# Side-chain substitutions in a minibinder against a GyrI-like domain

The surface that the binder covers on its target, a GyrI-like domain-containing protein from Bacillota, comprises an exposed strand edge, the neighboring face of the sheet and one side of a helix. The binder is an 81-residue miniprotein. All structures and binding effects described here are computed, and none has been measured.

Target sequence: MYFETIPAENCVEILHIGAYDDEPISFQKMDLFAKETNVKRSKNYHREIYLNNENRVSKDKLKTILYYPIE

Starting binder sequence: MSLEKKDLLSISYGSEDYMIHVIFLEAVGNNVYVAVYIEYKDGSAPEFVELELKDIDYENMTFEEFHNLGVKEFKKYKAEQ

Computed backbone of the complex, before any changes:
Amino acid sequence: MYFETIPAENCVEILHIGAYDDEPISFQKMDLFAKETNVKRSKNYHREIYLNNENRVSKDKLKTILYYPIE
Amino acid sequence: MSLEKKDLLSISYGSEDYMIHVIFLEAVGNNVYVAVYIEYKDGSAPEFVELELKDIDYENMTFEEFHNLGVKEFKKYKAEQ
Repeated sequence: MYFETIPAENCVEILHIGAYDDEPISFQKMDLFAKETNVKRSKNYHREIYLNNENRVSKDKLKTILYYPIE
Repeated sequence: MSLEKKDLLSISYGSEDYMIHVIFLEAVGNNVYVAVYIEYKDGSAPEFVELELKDIDYENMTFEEFHNLGVKEFKKYKAEQ
């Protein structure tokens, strides 16, 4: 049995608008944001929340919350 | 290069019981649309609502101020249900 833990700590997050293949660009922005606000990423994993469905919207309209924990 | 508020970045806040995500969607005139997504650590179904916030000066808010506003408006919405 595998459990994913929702972090107790704060997270850096972004609303990614667009195709899933473009997520690396959003992670680069998250890392820059972490640096500019002087917060450190605490874990190597991230979580994704899919706010809409690719069966109902074009790829350029997909909305996904990406987040990772910070210290 | 600096980040802009339209890059849709923020800090989400977790506790022992839940994590709340307050996500700017768009500004139209003096109003702001926001998505509020709540994850529960006990495995309860997450909650999701989109709210229209009236007369919000988003451009002059910090990320933390906007997050706290979203949480406040979500709680008001829930109390009215």

In the starting model, the binder's first strand pairs with the target's edge through backbone hydrogen bonds to Cys11 and Glu13, and the preceding loop adds one to Leu15. The binder's N-terminal region lies against the target's helix at Lys29, Leu32 and Phe33, while its second and third strands cover target Ile49, Ile65 and Tyr67.

Each candidate carries one substitution in the binder and is compared with the reference, the best design up to that point. The first reference is the starting binder.

## The binder's sheet over target Tyr67

The first candidate carries M19L in the binder's second strand, where Met19 rests against target Cys11 and Tyr67. In comparison to the reference, it shows a large gain in predicted affinity and becomes the new reference. Leu19 keeps the contact with Tyr67 and exchanges Cys11 for Ile6 and Pro7 in a target loop. Binder Gly14 also gains a backbone hydrogen bond to target Asn10, and binder Glu39 now lies against Tyr67. A branched, less flexible hydrophobic side chain probably fits this nonpolar patch better than methionine does.

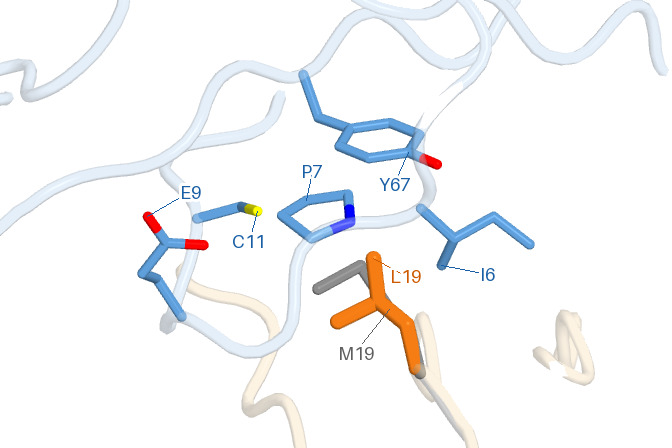
M19L near target Ile6, Pro7, Cys11 and Tyr67, with the old side chain in gray, the new one in orange and target residues in blue. Here and below, any dashes link polar atoms that lie close in one sampled model; the text goes by what most predictions agree on, which may be fewer bonds.

L19G removes the leucine side chain that touches target Ile6, Pro7 and Tyr67. Following this substitution, modelled binding is greatly reduced. Gly19 makes no lasting contact with the target, binder Glu39 stops packing against Tyr67, and binder Lys41 loses a hydrogen bond to the backbone of target Pro7. The leucine appears both to cover the patch and to support its neighbors. Glycine may also destabilize the strand.

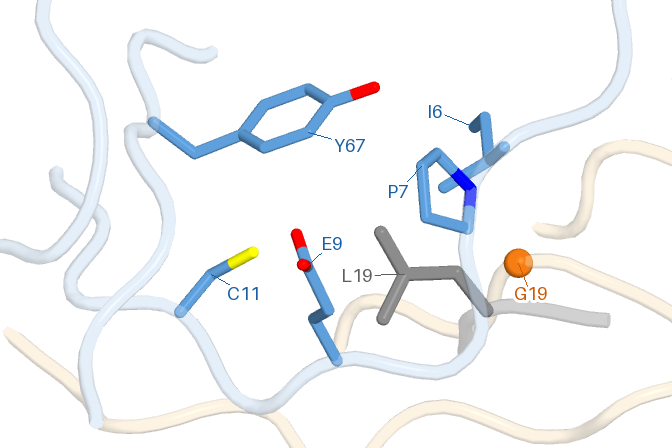
L19G with target Ile6, Pro7, Cys11 and Tyr67.

E39K reverses a charge in the binder's third strand. Glu39 forms a salt bridge with target Arg47, hydrogen-bonds to Tyr67 and lies against Ile6, Ile49 and Tyr67. Compared with the reference, E39K is predicted to reduce affinity sharply. Lys39 keeps none of these interactions, and binder Leu19 and Lys41 lose contacts with the target loop around Pro7. The likely cause is that lysine brings a positive charge toward Arg47 and cannot accept a hydrogen bond from the tyrosine.

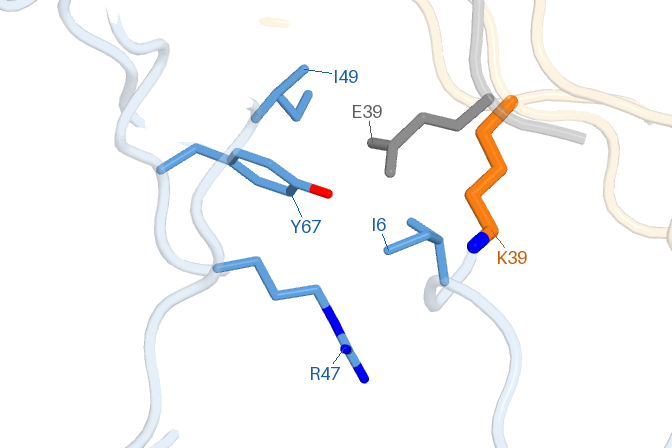
E39K with target Ile6, Arg47, Ile49 and Tyr67.

H21E alters a second-strand histidine that hydrogen-bonds to target Glu13 and also rests against Glu13, Ile49 and Tyr67. According to the structural model, it decreases binding by a wide margin. Glu21 still touches Glu13 and Tyr67, but the hydrogen bond and the Ile49 contact are gone, and two negative charges now sit close together. Binder Ser12 replaces Ser10 as a hydrogen-bond partner of Glu13. Repulsion and the loss of the histidine's interactions probably both contribute.

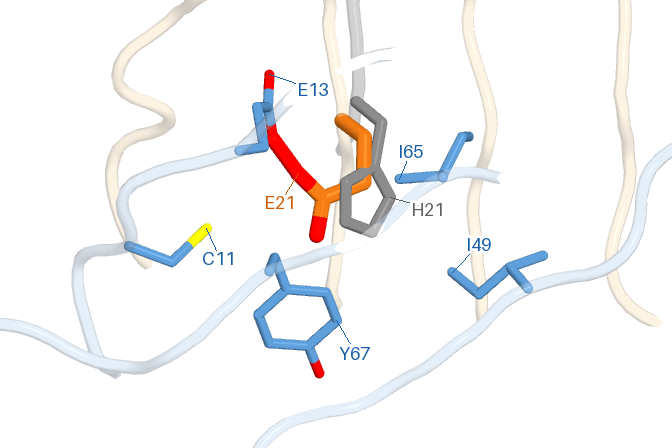
H21E with target Glu13, Ile49, Ile65 and Tyr67.

E39D shortens by one methylene group the binder's acid that engages target Arg47, Tyr67, Ile6 and Ile49. With E39D, the predicted hold on the target loosens greatly. Asp39 only grazes Tyr67 and forms no salt bridge, and binder Leu19 loses Ile6 and Pro7. A new backbone hydrogen bond between binder Gly14 and target Glu9 does not compensate. Together with the lysine result, this suggests that position 39 needs the reach of glutamate as well as its charge.

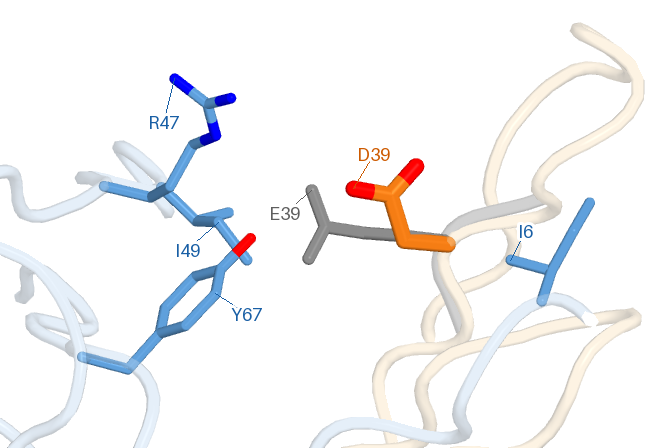
E39D with target Ile6, Arg47, Ile49 and Tyr67.

L19A leaves a methyl group where the binder's leucine meets target Ile6, Pro7 and Tyr67. Its computed effect on binding is strongly unfavorable. Ala19 has no persistent target contact, and binder His21 and Ile23 lose target Ile49 and Leu15, respectively. Because alanine fares poorly without the flexibility of glycine, missing hydrophobic bulk is the simplest explanation for both results. The reference still carries M19L alone.

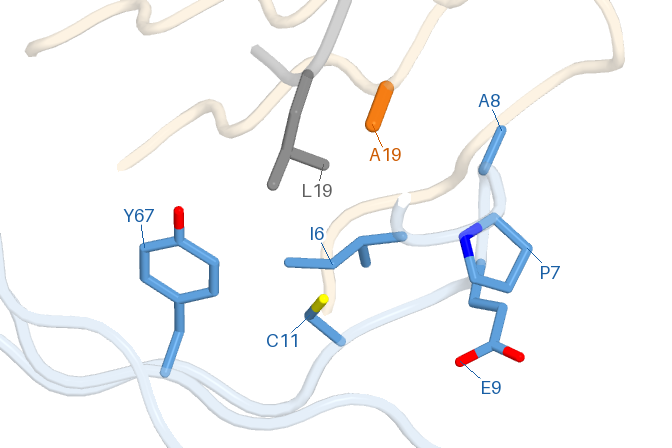
L19A with target Ile6, Pro7, Cys11 and Tyr67.

## The paired strand and the binder's loops

L8G falls in the loop before the binder's first strand. Leu8 makes a backbone hydrogen bond with target Leu15, and its side chain touches Leu15 and Ile17. In comparison to the reference, the binder carrying L8G shows a gain in predicted affinity, and the substitution is carried forward with M19L. Gly8 retains the hydrogen bond without the side-chain contacts. The N-terminal segment also rearranges: binder Leu3 gains a backbone hydrogen bond to target Glu36, while binder Met1 leaves target Gln28 and Lys29, and binder Asp7 no longer packs against Lys29. The contacts alone do not explain the gain, although a more flexible loop may let this segment settle better on the helix.

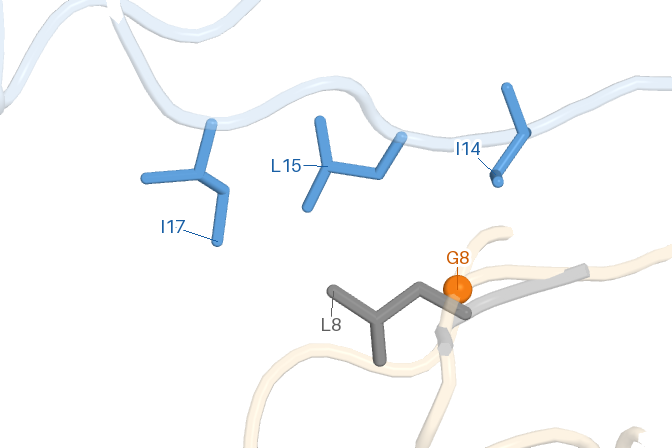
L8G with target Ile14, Leu15 and Ile17.

L9K places a charge in the binder's first strand, where Leu9 lies between the target's strand and helix, touching Ile14 and Phe33. Following L9K, predicted binding is much reduced. Lys9 contacts only Phe33, and binder Leu3 loses its packing against target Lys29, Leu32 and Phe33. A charged group is probably costly in this largely hydrophobic groove, and the disturbance seems to spread to the N-terminal segment.

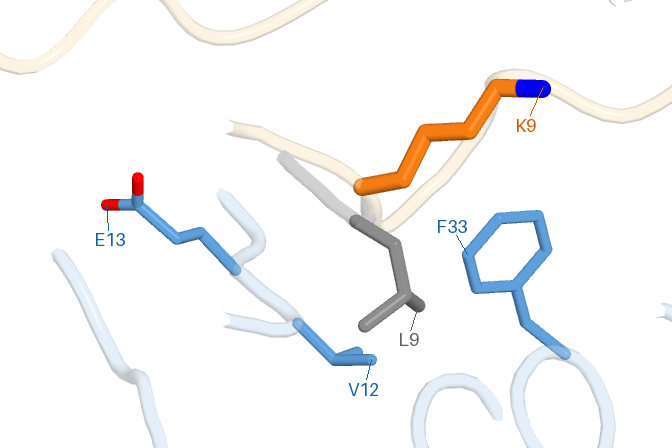
L9K with target Val12, Glu13 and Phe33, the old binder being superposed on the new pose.

A45P changes a binder loop residue that has no regular contact with the target. It is predicted to leave affinity about the same, and the reference is retained. Pro45 makes no steady contact either. The loop apparently accommodates the rigid ring without consequence for the interface.

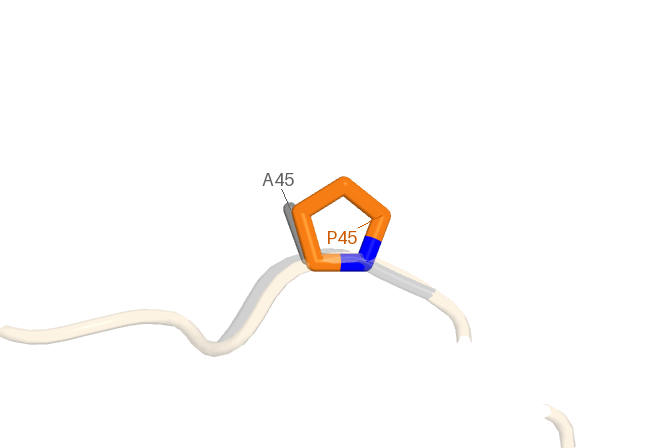
A45P, with no target residue close enough to be drawn.

S12Y enlarges a first-strand residue of the binder whose backbone hydrogen-bonds to that of target Cys11. According to the structural model, it decreases binding substantially. Tyr12 lies against target Cys11, Glu13 and Tyr67, and several contacts appear elsewhere, but the backbone bond to Cys11 is lost. So are the bond from binder Gly14 to target Asn10 and the contact of binder Leu19 with Tyr67. The ring probably crowds the paired strands and displaces interactions worth more than those it adds.

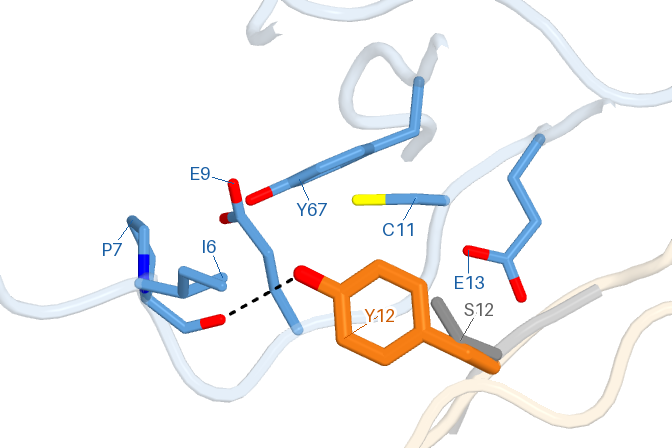
S12Y with target Cys11, Glu13 and Tyr67.

G14P affects the loop after the binder's first strand, where the Gly14 backbone hydrogen-bonds to target Asn10. With G14P, the modelled hold on the target is essentially unchanged, so the reference keeps glycine. Pro14 rests against target Ala8, Glu9 and Asn10 but lacks the hydrogen bond, and binder Lys41 loses its bond to target Pro7. The new packing may roughly offset the lost polar interactions.

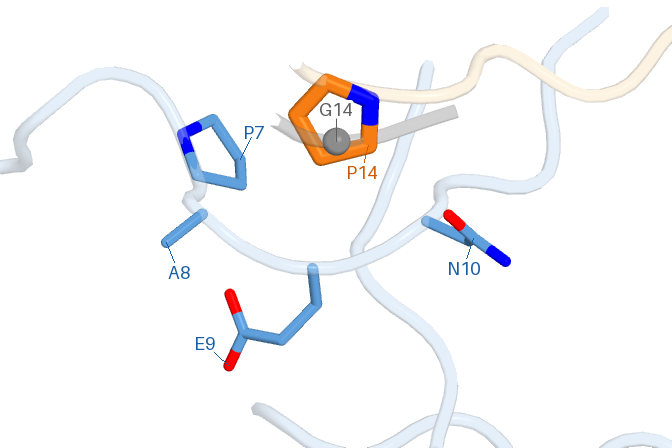
G14P with target Ala8, Glu9 and Asn10.

## The binder's second strand over target Glu13

I23F introduces an aromatic ring where binder Ile23 touches target Glu13, Leu15 and Ile65. Its computed effect on binding is favorable, and the candidate, which also carries M19L and L8G, becomes the reference. Phe23 keeps all three contacts and extends to target Ile14. Binder Leu9 gains target Lys29 and binder Tyr37 gains target Ile65, while binder His21 and Glu39 give up packing against Ile49 and Tyr67, respectively. The broader side chain probably covers this mostly nonpolar part of the sheet more completely.

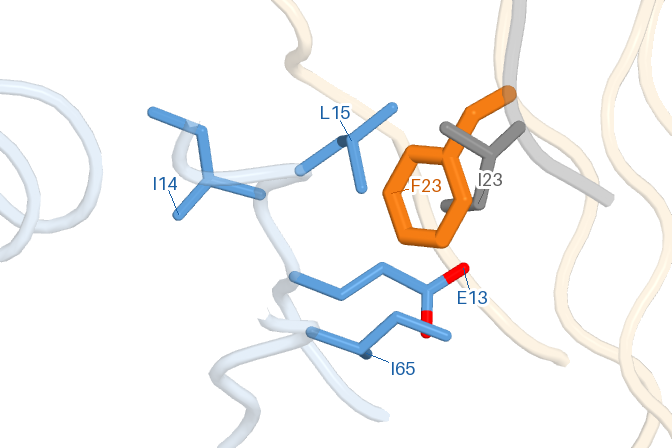
I23F with target Glu13, Ile14, Leu15 and Ile65.

H21N substitutes a smaller polar residue for the binder's histidine, which now hydrogen-bonds to target Glu13 and lies against Glu13 and Tyr67. In comparison to the reference, this candidate shows a large loss of predicted affinity. Asn21 preserves the hydrogen bond but no longer reaches Tyr67, and binder Leu19 and Glu39 both lose target Ile6. Glutamate at this position kept the Tyr67 contact without the hydrogen bond and also fared poorly, so histidine seems to be favored because it supplies both.

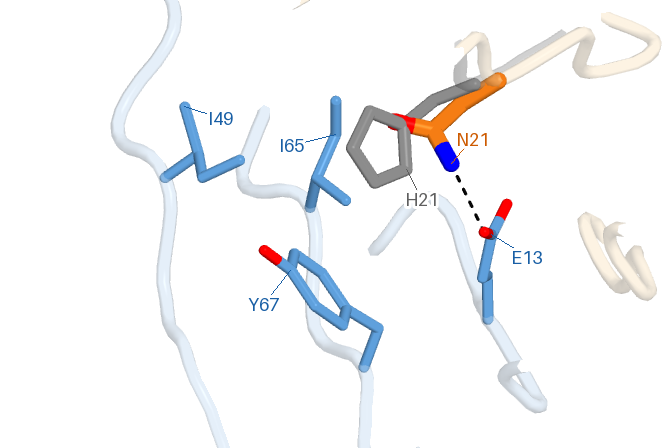
H21N with target Glu13, Ile49, Ile65 and Tyr67.

## The target's helix and the adjacent strand

L9F enlarges the binder's leucine that, in the current reference, touches target Ile14, Lys29, Met30 and Phe33. Following L9F, predicted binding is practically unaltered, and the reference stands. Phe9 keeps all of these contacts except Met30, while binder Leu3 loses target Lys29 and its hydrogen bond to Glu36. The groove appears to accept a larger hydrophobic residue without rewarding it.

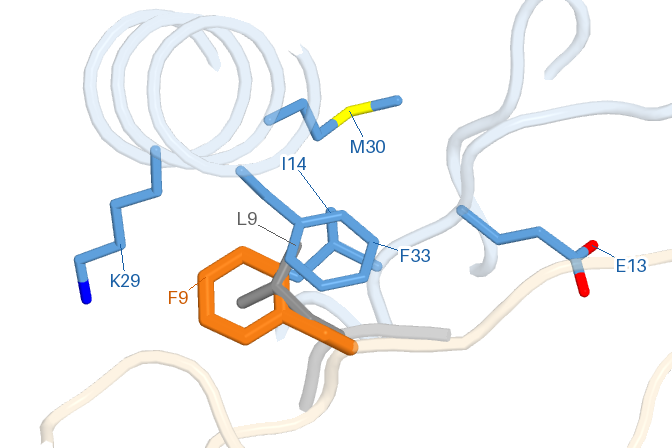
L9F with target Ile14, Lys29, Met30 and Phe33.

F23G removes the binder's ring from target Glu13, Ile14, Leu15 and Ile65. Compared with the reference, it is predicted to reduce affinity. Gly23 makes only marginal contact with Leu15. Binder His21 gains target Ile49 and Ile65, and binder Leu25 gains Leu15, which may cushion the loss. The results for glycine, isoleucine and phenylalanine are consistent with a site that benefits from hydrophobic bulk.

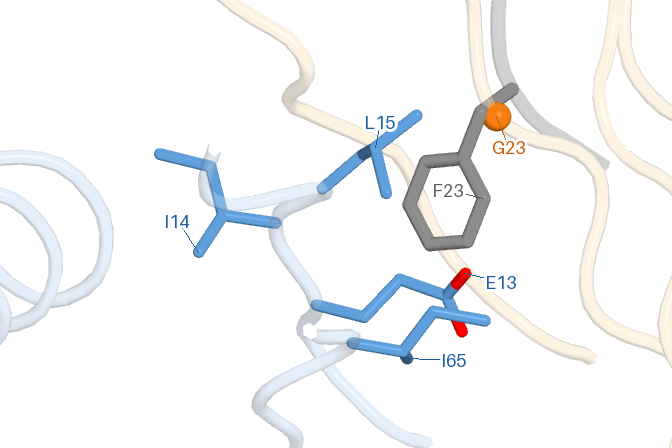
F23G with target Glu13, Ile14, Leu15 and Ile65.

L3F lies near the binder's N-terminus, where Leu3 rests on target Lys29, Leu32 and Phe33 and makes a backbone hydrogen bond to Glu36. According to the structural model, it leaves binding largely unaffected, and it is not carried forward. Phe3 reproduces the same interactions, while binder Leu9 loses Lys29. Either hydrophobic side chain seems sufficient to cover this face of the helix.

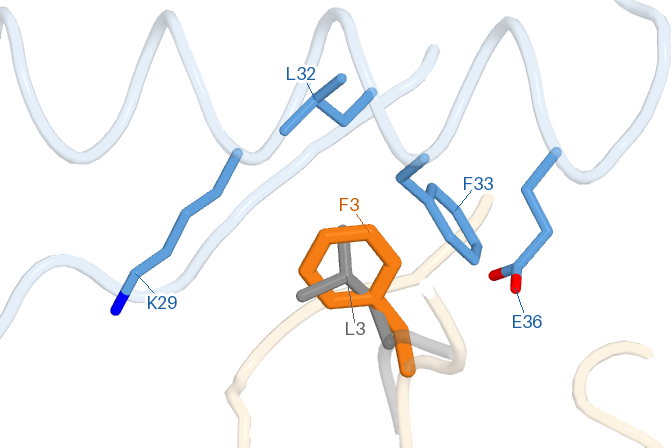
L3F with target Lys29, Leu32, Phe33 and Glu36.

L9E puts an acid in place of the binder's leucine that contacts target Ile14, Lys29, Met30 and Phe33. With L9E, the predicted hold on the target loosens. Glu9 touches Ile14, Lys29 and Phe33 but forms no salt bridge with the lysine. Binder Leu3 loses its packing on the helix, and binder Met1 moves against target Phe33, Glu36 and Thr37. Both charged residues tried at position 9 dislodge Leu3, which suggests that the groove prefers a nonpolar occupant.

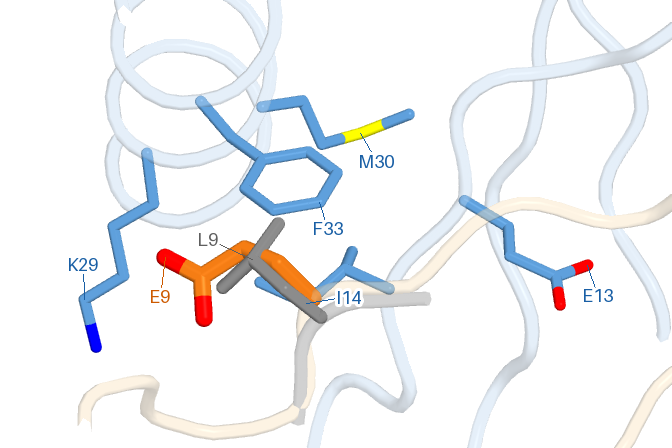
L9E with target Ile14, Lys29, Met30 and Phe33.

## The resulting interface

The best design combines L8G, M19L and I23F. Its predicted binding is far better than that of the starting binder, and its interface is modelled with confidence.

Final binder sequence: MSLEKKDGLSISYGSEDYLIHVFFLEAVGNNVYVAVYIEYKDGSAPEFVELELKDIDYENMTFEEFHNLGVKEFKKYKAEQ

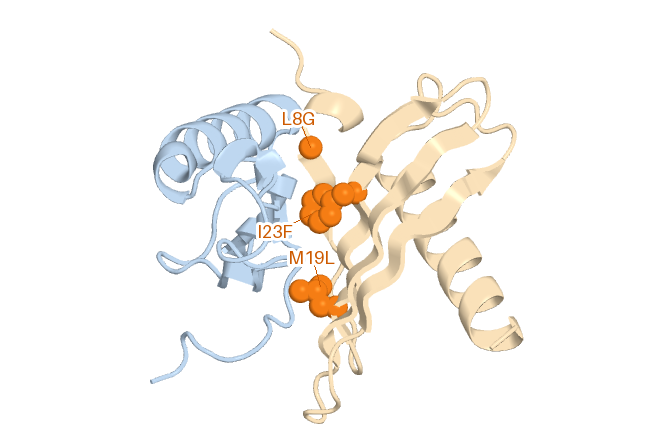
The final complex, with the target in pale blue, the binder in pale orange and the side chains that differ from the start as orange spheres.

The predictions favor a binder that pairs its backbone with the target's edge at Cys11, Glu13 and Leu15 and places hydrophobic side chains on either side of that strand. On the sheet side, binder position 19 does best with leucine against target Ile6, Pro7 and Tyr67, and position 23 with phenylalanine over Ile14, Leu15 and Ile65. On the helix side, binder positions 3 and 9 accept leucine or phenylalanine around target Phe33.

Two polar positions appear more exacting. Binder position 21 favors histidine, which hydrogen-bonds to target Glu13 while covering Tyr67, and position 39 favors glutamate, which is long enough to reach Arg47 and Tyr67. Among the binder's loop positions, glycine is preferred to leucine at 8, and proline is tolerated without benefit at 14 and 45.

The predictions disfavor very small residues at binder positions 19 and 23, either charge at 9, a bulky ring at 12, an acid or a small amide at 21, and a shorter acid or a positive charge at 39.